The target is the urease accessory protein UreE from Bacillota, possibly a single domain of it.

Target sequence: MILCEKILGSMADPAFADCQADYVEIEWHEAYKRLHQKTTGSGLEIGIRLDTDILTRGLREGDILWQDDNWVIAVTIPPCEAIVIDVDAAHPDMVAKVCYELGNKHAALLWGETEMQFVTPYNEPTLQLLNKLHGVTACKKLVKFNFDKSISSTVSSHTH

Starting nanobody, numbered sequentially along the chain: QVQLVESGGGLVQPGGSLRLSCVASGFTISDEYMNWFRQAPGKEREFVAGVYRFGNTPYYADSVKGRFTVSRDDAKNTVYLQMNSLKPEDTGVYYCKRKGWIGEPNLWGQGTQVTVSS

Modelled complex:
Amino acid sequence: MILCEKILGSMADPAFADCQADYVEIEWHEAYKRLHQKTTGSGLEIGIRLDTDILTRGLREGDILWQDDNWVIAVTIPPCEAIVIDVDAAHPDMVAKVCYELGNKHAALLWGETEMQFVTPYNEPTLQLLNKLHGVTACKKLVKFNFDKSISSTVSSHTH
Amino acid sequence: QVQLVESGGGLVQPGGSLRLSCVASGFTISDEYMNWFRQAPGKEREFVAGVYRFGNTPYYADSVKGRFTVSRDDAKNTVYLQMNSLKPEDTGVYYCKRKGWIGEPNLWGQGTQVTVSS
Repeated sequence: MILCEKILGSMADPAFADCQADYVEIEWHEAYKRLHQKTTGSGLEIGIRLDTDILTRGLREGDILWQDDNWVIAVTIPPCEAIVIDVDAAHPDMVAKVCYELGNKHAALLWGETEMQFVTPYNEPTLQLLNKLHGVTACKKLVKFNFDKSISSTVSSHTH
Repeated sequence: QVQLVESGGGLVQPGGSLRLSCVASGFTISDEYMNWFRQAPGKEREFVAGVYRFGNTPYYADSVKGRFTVSRDDAKNTVYLQMNSLKPEDTGVYYCKRKGWIGEPNLWGQGTQVTVSS
């Protein structure tokens, strides 16, 4: 079993541009954990044991956990199902309503592209509730979460 | 058949612009790290720009940051390299590349010539 104890670099680094890759899939909600036991896309069993820095940094797409000759093991965080929420600029008061309703559900909430757009993990009852709100349009979409845009003070403030 | 075909190269004066295209067939580019490399005469092939798998997040060599823009159009299965403010040192053959999985070789295009001279 390969043991990965630190992030060696990124697939974005020119030093790794010419290597082959094996991927380990990390789901968005696991990205801030220190300990993982995973099987790579090629079938290798790996252990991941990272320092406490990961609790704030998080694992990111393209993080390199292992290198051997001309190949690497890299983290992949696939897009996940989310609700993208648009509040009509003519109804800015509905921003507070959206945030209140999602806060009541203890849902993770992130800024979208603008101050009038939000992102939350997909949940069909939540999608239906949001689409009943005047001036609010919500749609299901595959997205890559950007946790630097989290509205909560911590990324994993709820564990349910 | 899996292949990459580059186009859009040519002769351009310093300060000019070119847009390179790389059309992929036999696979879906959205699932792959897609890179541009270049090779000047007598030199080793060097990395220029790339785009992460899933979406359009780019990354660049320091020598081209701010001048070049890489993107992909998943609907056309095509990767682009917009090259602005071209310099003579940008001269070379530009290659599109798909990063290989372990046990599979990297896939390279045939290349397209870019020449920047007065």

All structures and effects on binding are computed predictions, untested by experiment.

The first mutant is R53M+W101R. The binder's Arg53, in CDR2, packs on the target's Tyr23 and hydrogen-bonds to Thr76, while Trp101, in CDR3, also lies against Tyr23. This variant is predicted to gain affinity and becomes the best design so far. Met53 rests on both Tyr23 and Thr76, and Arg101 keeps the Tyr23 contact, although the binder's Tyr33 loses its hydrogen bond to the target's Glu61. A flexible nonpolar chain may suit position 53, but neither edit can be credited alone.

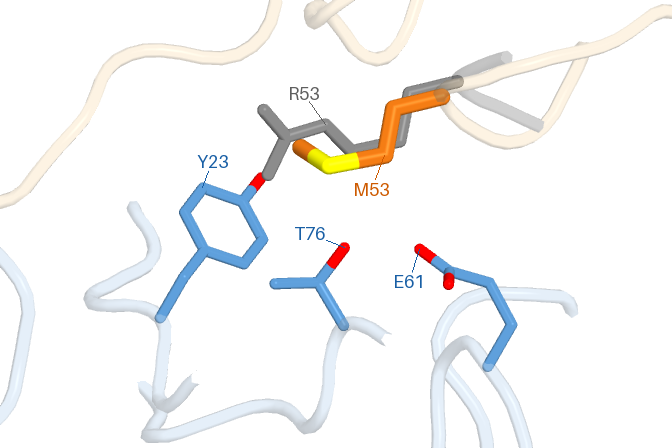
R53M near the target's Tyr23, Glu61 and Thr76, with the old side chain gray, the new one orange and target residues blue. Dashes in these pictures mark polar contacts in a single prediction; the text follows the consensus of the predictions, so the two can differ.

I29V+E32Y+F54Q+I102V changes all three CDRs. Ile29 and Glu32 make no steady target contact, and Phe54 lies on the target's Pro78 and Pro79. Ile102 forms a backbone-to-backbone hydrogen bond with the target's Ala21 and packs against Asp22 and Trp71. Predicted affinity is higher than for the best design so far, and all four edits are kept. Val102 preserves the contacts of Ile102, Gln54 retains only Pro79, and Val29 and Tyr32 remain off the interface. The binder's Tyr33 regains its bond to Glu61, which may help, while Tyr52 leaves the target's Ala12.

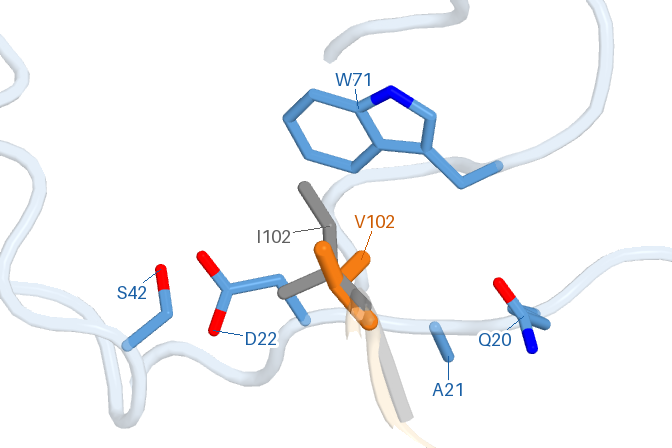
I102V beside the target's Ala21, Asp22 and Trp71.

In G55T+R101W+V102L+E104V, the replaced residues are Gly55, which grazes the target's Lys144, Arg101 on Tyr23, Val102 on Ala21, Asp22 and Trp71, and Glu104, whose backbone hydrogen-bonds to Gln20. Relative to the best design so far, these edits seem to strongly disfavor complex formation in the model, and they are dropped. No reliable pose emerges. The starting design accommodates Trp101, so suspicion falls more on the other edits or their combination.

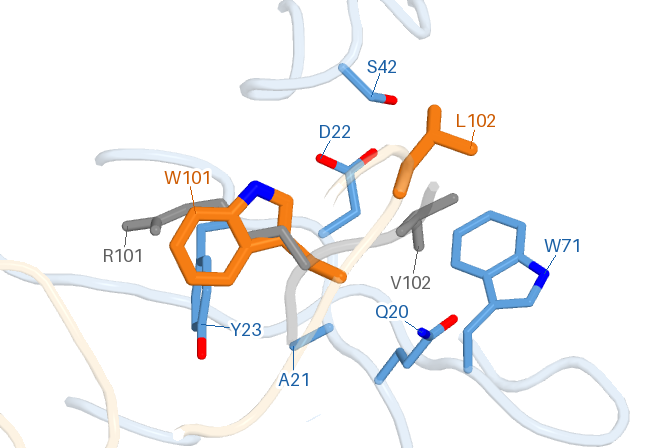
V102L and R101W laid onto the earlier design's pose, near the target's Ala21, Tyr23 and Trp71.

T57D replaces a CDR2 threonine that only brushes the target's Asn146. The variant's predicted affinity is about the same, so Thr57 stays. Asp57 packs against Asn146, hydrogen-bonds to it and forms a salt bridge with Lys149, and the binder's Tyr52 returns to Ala12. The new polar bonds may merely repay the cost of stripping water from the charged groups.

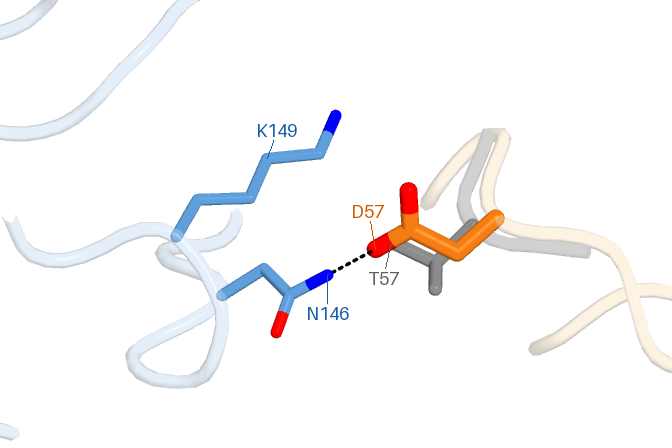
T57D with the target's Asn146 and Lys149.

N35D+G55Q alters Asn35 in CDR1 and Gly55 in CDR2, which lightly touch the target's Ala17 and Lys144, respectively. With these edits applied, predicted binding is greatly reduced, and neither is kept. Asp35 still grazes Ala17, Gln55 grazes Glu61, and the binder's framework Phe37 loses a contact with the target's Asp18. Such small shifts explain little, though Asp35 may place a negative charge too near Asp18, or the loop may need glycine's flexibility.

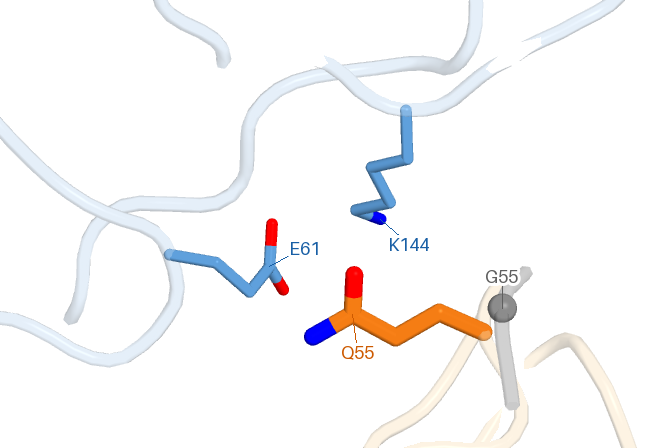
G55Q with the target's Glu61 and Lys144.

V102L+E104H revisits Val102, which sits on the target's Asp22 and Trp71 and bonds to Ala21, and Glu104, whose backbone bonds to Gln20. The predicted outcome is a loss of binding, so the pair is set aside. Leu102 keeps the Ala21 bond but trades Asp22 and Trp71 for Ser42. His104 only skims Gln20, and the binder's Phe37 again leaves Asp18. Valine and isoleucine branch next to the backbone and favor an extended chain, which may suit this target strand better than leucine does, though His104 could also be responsible.

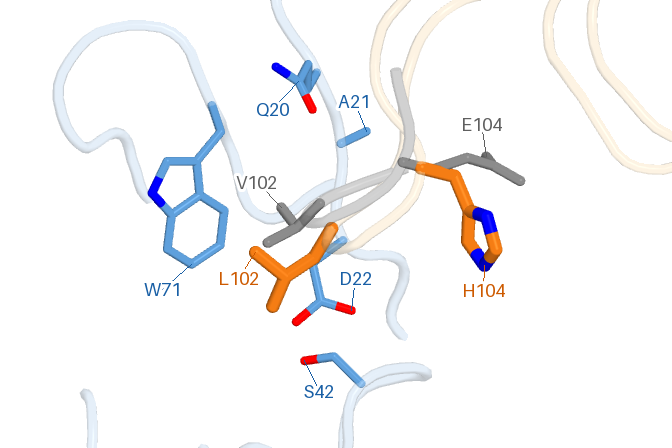
V102L and E104H near the target's Gln20, Asp22, Ser42 and Trp71.

Y59L+G103Y replaces Tyr59, which covers the target's Ala12, and Gly103, which lies in slight contact with Gln20. This variant is expected to lose much of its affinity and is discarded. The model cannot place it with confidence. Leucine may cover Ala12 less well than a flat ring, or Tyr103 may crowd the CDR3 backbone where it meets the target.

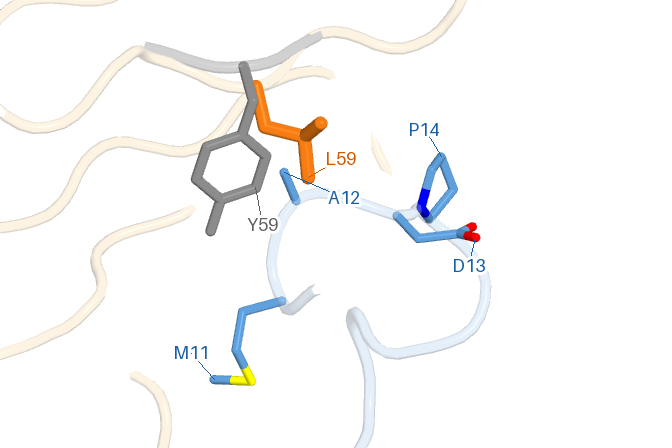
Y59L laid onto the earlier design's pose, near the target's Met11, Ala12 and Pro14.

Y33W enlarges a CDR1 tyrosine that packs on the target's Met11 and Tyr23 and hydrogen-bonds to Glu61. Predicted affinity is lower than for the best design so far, and Tyr33 stays. Trp33 keeps Met11 and Tyr23 and adds Ala21 and Ala74, but makes no bond to Glu61. The binder's Val102 also loses its backbone bond to Ala21, and Phe47 leaves the target's Pro14. The larger ring probably shifts the binder, at a cost the extra packing does not offset.

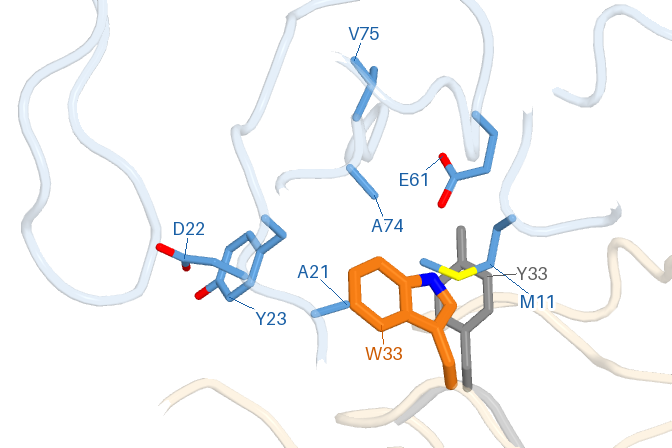
Y33W among the target's Met11, Ala21, Tyr23, Glu61 and Ala74.

M53L swaps the methionine lying on the target's Tyr23 and Thr76 for a branched residue of similar size. In the model, the edit seems to strongly disfavor complex formation, so Met53 remains. Leu53 touches the same residues, but the binder's Tyr33 loses its Glu61 bond and picks up Ala21 and Ala74. The framework's Phe37 and Phe47 lose the target's Asp18 and Pro14, respectively. Leucine may be unable to settle here as the unbranched methionine and arginine do.

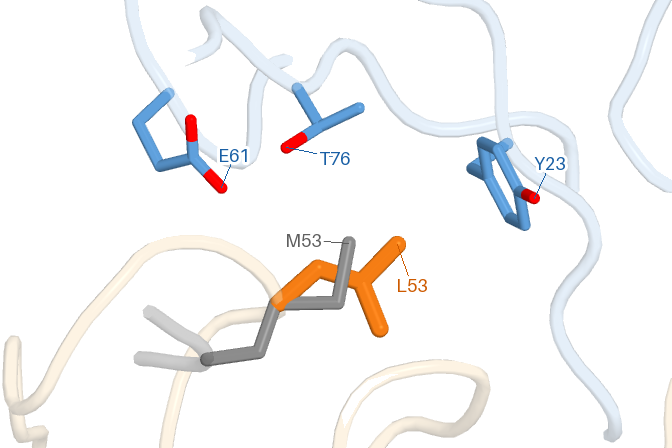
M53L with the target's Tyr23, Glu61 and Thr76.

Y33L+G55D+Y59K+G100D replaces Tyr33, on the target's Met11, Tyr23 and Glu61, along with Gly55 near Lys144, Tyr59 on Ala12, and Gly100, which pairs with the backbone of Ala21. The variant's computed affinity falls sharply, and it is not carried forward. There is no dependable pose to inspect. Losing two rings and giving two glycines charged side chains could each do harm.

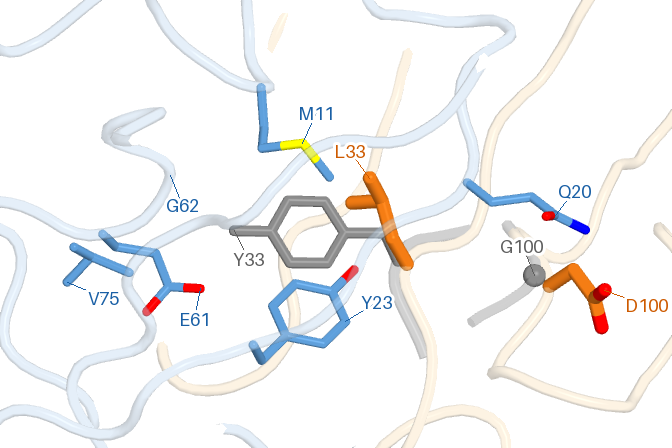
Y33L and G100D laid onto the earlier design's pose, near the target's Met11, Gln20, Tyr23 and Glu61.

Y33F removes only the hydroxyl of Tyr33, whose ring lies on the target's Met11 and Tyr23 and whose hydrogen bond goes to Glu61. With this edit applied, binding is predicted to be much weaker, and the tyrosine is retained. The model finds no convincing pose, which suggests that the hydroxyl helps seat the binder. The Glu61 bond may not be the whole explanation, since R53M+W101R improves in the model without it.

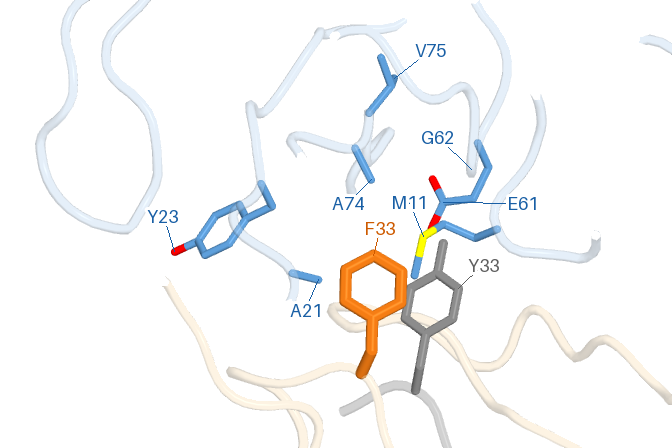
Y33F near the target's Met11, Tyr23, Glu61 and Gly62.

G55S+N56W+Y59T+G100L changes Gly55 beside the target's Lys144, Asn56 with no steady contact, Tyr59 on Ala12, and Gly100 with its backbone bond to Ala21. The expected outcome is a large loss of binding, and the edits are dropped. The pose is again uncertain. Position 100 may have no room for a side chain, but the accompanying CDR2 edits leave the cause open.

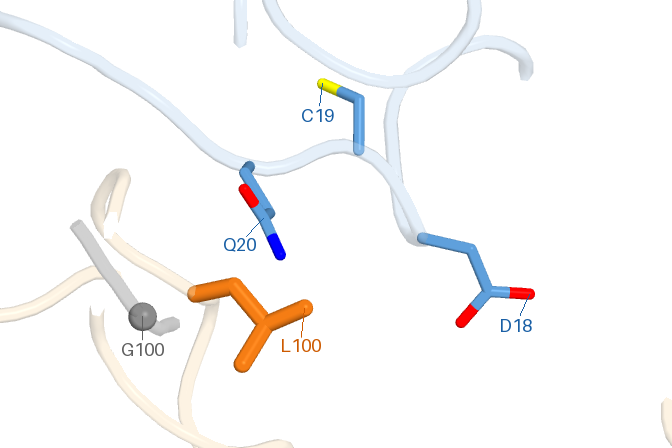
G100L beside the target's Asp18, Cys19 and Gln20.

K99I replaces a CDR3 lysine that packs on the target's Met11 and hydrogen-bonds to the backbone of Phe16, Ala17 and Cys19. This variant is predicted to gain affinity and becomes the best design so far. Ile99 makes only light contact with Met11, Ala17, Asp18, Cys19 and Tyr23. Its binder neighbors engage more closely: Tyr33 bonds to the backbone of Gly62, Asn35 bonds to that of Ala17, and Lys97 packs on Asp18. Removing a long, possibly buried charged chain may let the surfaces settle together.

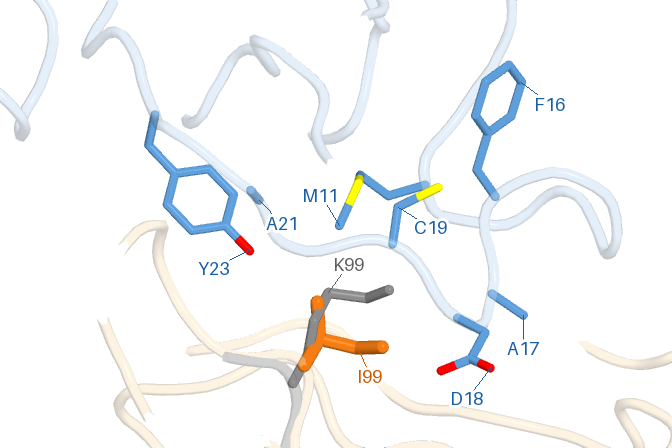
K99I with the target's Met11, Phe16, Ala17, Cys19 and Tyr23.

Y33V+R101Y changes Tyr33, now packed on the target's Met11, Tyr23 and Glu61 and bonded to Glu61 and Gly62, and Arg101, which rests on Tyr23. Predicted affinity is far lower than for the best design so far, so neither edit is kept. Val33 reaches only Met11, while Tyr101 maintains the Tyr23 contact. The binder's Met53 leaves Thr76, and Lys97 stops packing on Asp18. Given the other results at position 33, the missing tyrosine is the likelier cause.

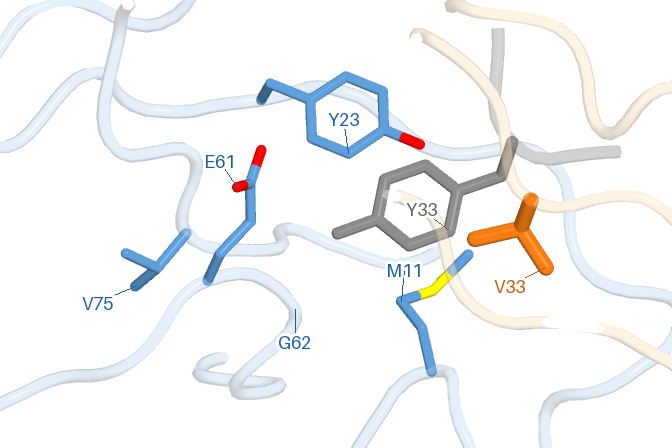
Y33V near the target's Met11, Tyr23, Glu61 and Gly62.

T57I puts a nonpolar residue in place of the threonine that brushes the target's Asn146. Relative to the best design so far, the edit seems to favor complex formation in the model, and it is kept. Ile57 packs on Lys144 and Asn146. The backbone of the binder's Met53 now bonds to Lys144, Tyr33 packs on Gly62, and Tyr52 regains Ala12. Lying along the lysine's hydrocarbon chain may steady CDR2 without the water-stripping cost of aspartate, though T57D lacks the accompanying K99I.

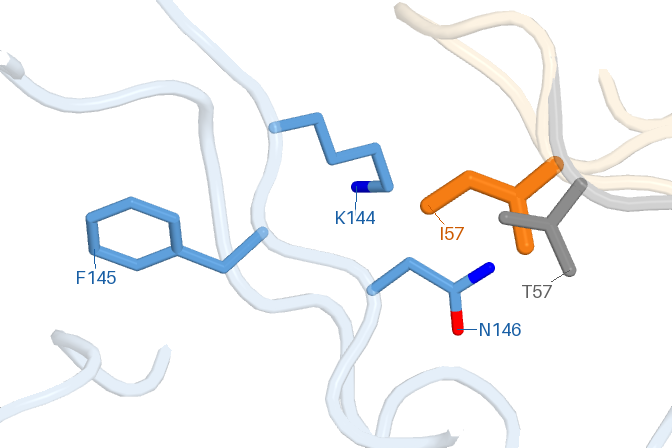
T57I with the target's Lys144, Phe145 and Asn146.

The best design overall carries I29V+E32Y+R53M+F54Q+T57I+K99I+W101R+I102V. It has a confidently modeled interface and is predicted to bind far better than the starting nanobody.

Final sequence: QVQLVESGGGLVQPGGSLRLSCVASGFTVSDYYMNWFRQAPGKEREFVAGVYMQGNIPYYADSVKGRFTVSRDDAKNTVYLQMNSLKPEDTGVYYCKRIGRVGEPNLWGQGTQVTVSS

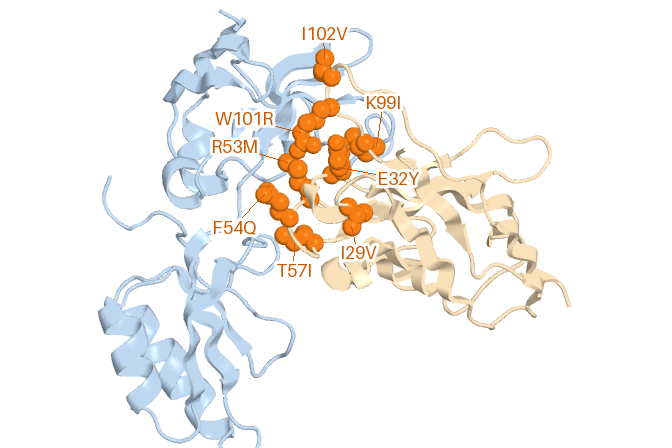
The whole final complex, with the target pale blue, the binder pale orange and side chains that differ from the start as orange spheres.

Against this target, the predictions favor tyrosine at binder position 33, with its ring on the target's Met11 and Tyr23 and its hydroxyl toward Glu61 and Gly62. They favor flexible methionine over leucine at 53, and isoleucine at 57 and 99. In CDR3, the backbone of Gly100 and Val102 pairs with the target's Ala21, with valine or isoleucine at 102 reaching Trp71, and Arg101 lies on Tyr23. The binder's Asn35, Phe37, Phe47, Tyr52, Tyr59 and Lys97 cover the target loop from Ala12 to Asp18, with Lys97 supplying a salt bridge to Asp18.

The predictions argue most clearly against replacing Tyr33, even with another aromatic residue. Mutants that alter the binder's Gly55, Tyr59, Gly100, Gly103 or Glu104, or carry Leu102, also fare poorly, although these edits appear only in combinations. Added salt bridges or bulk are not enough in themselves: the models favor side chains that fit while preserving the contacts around them.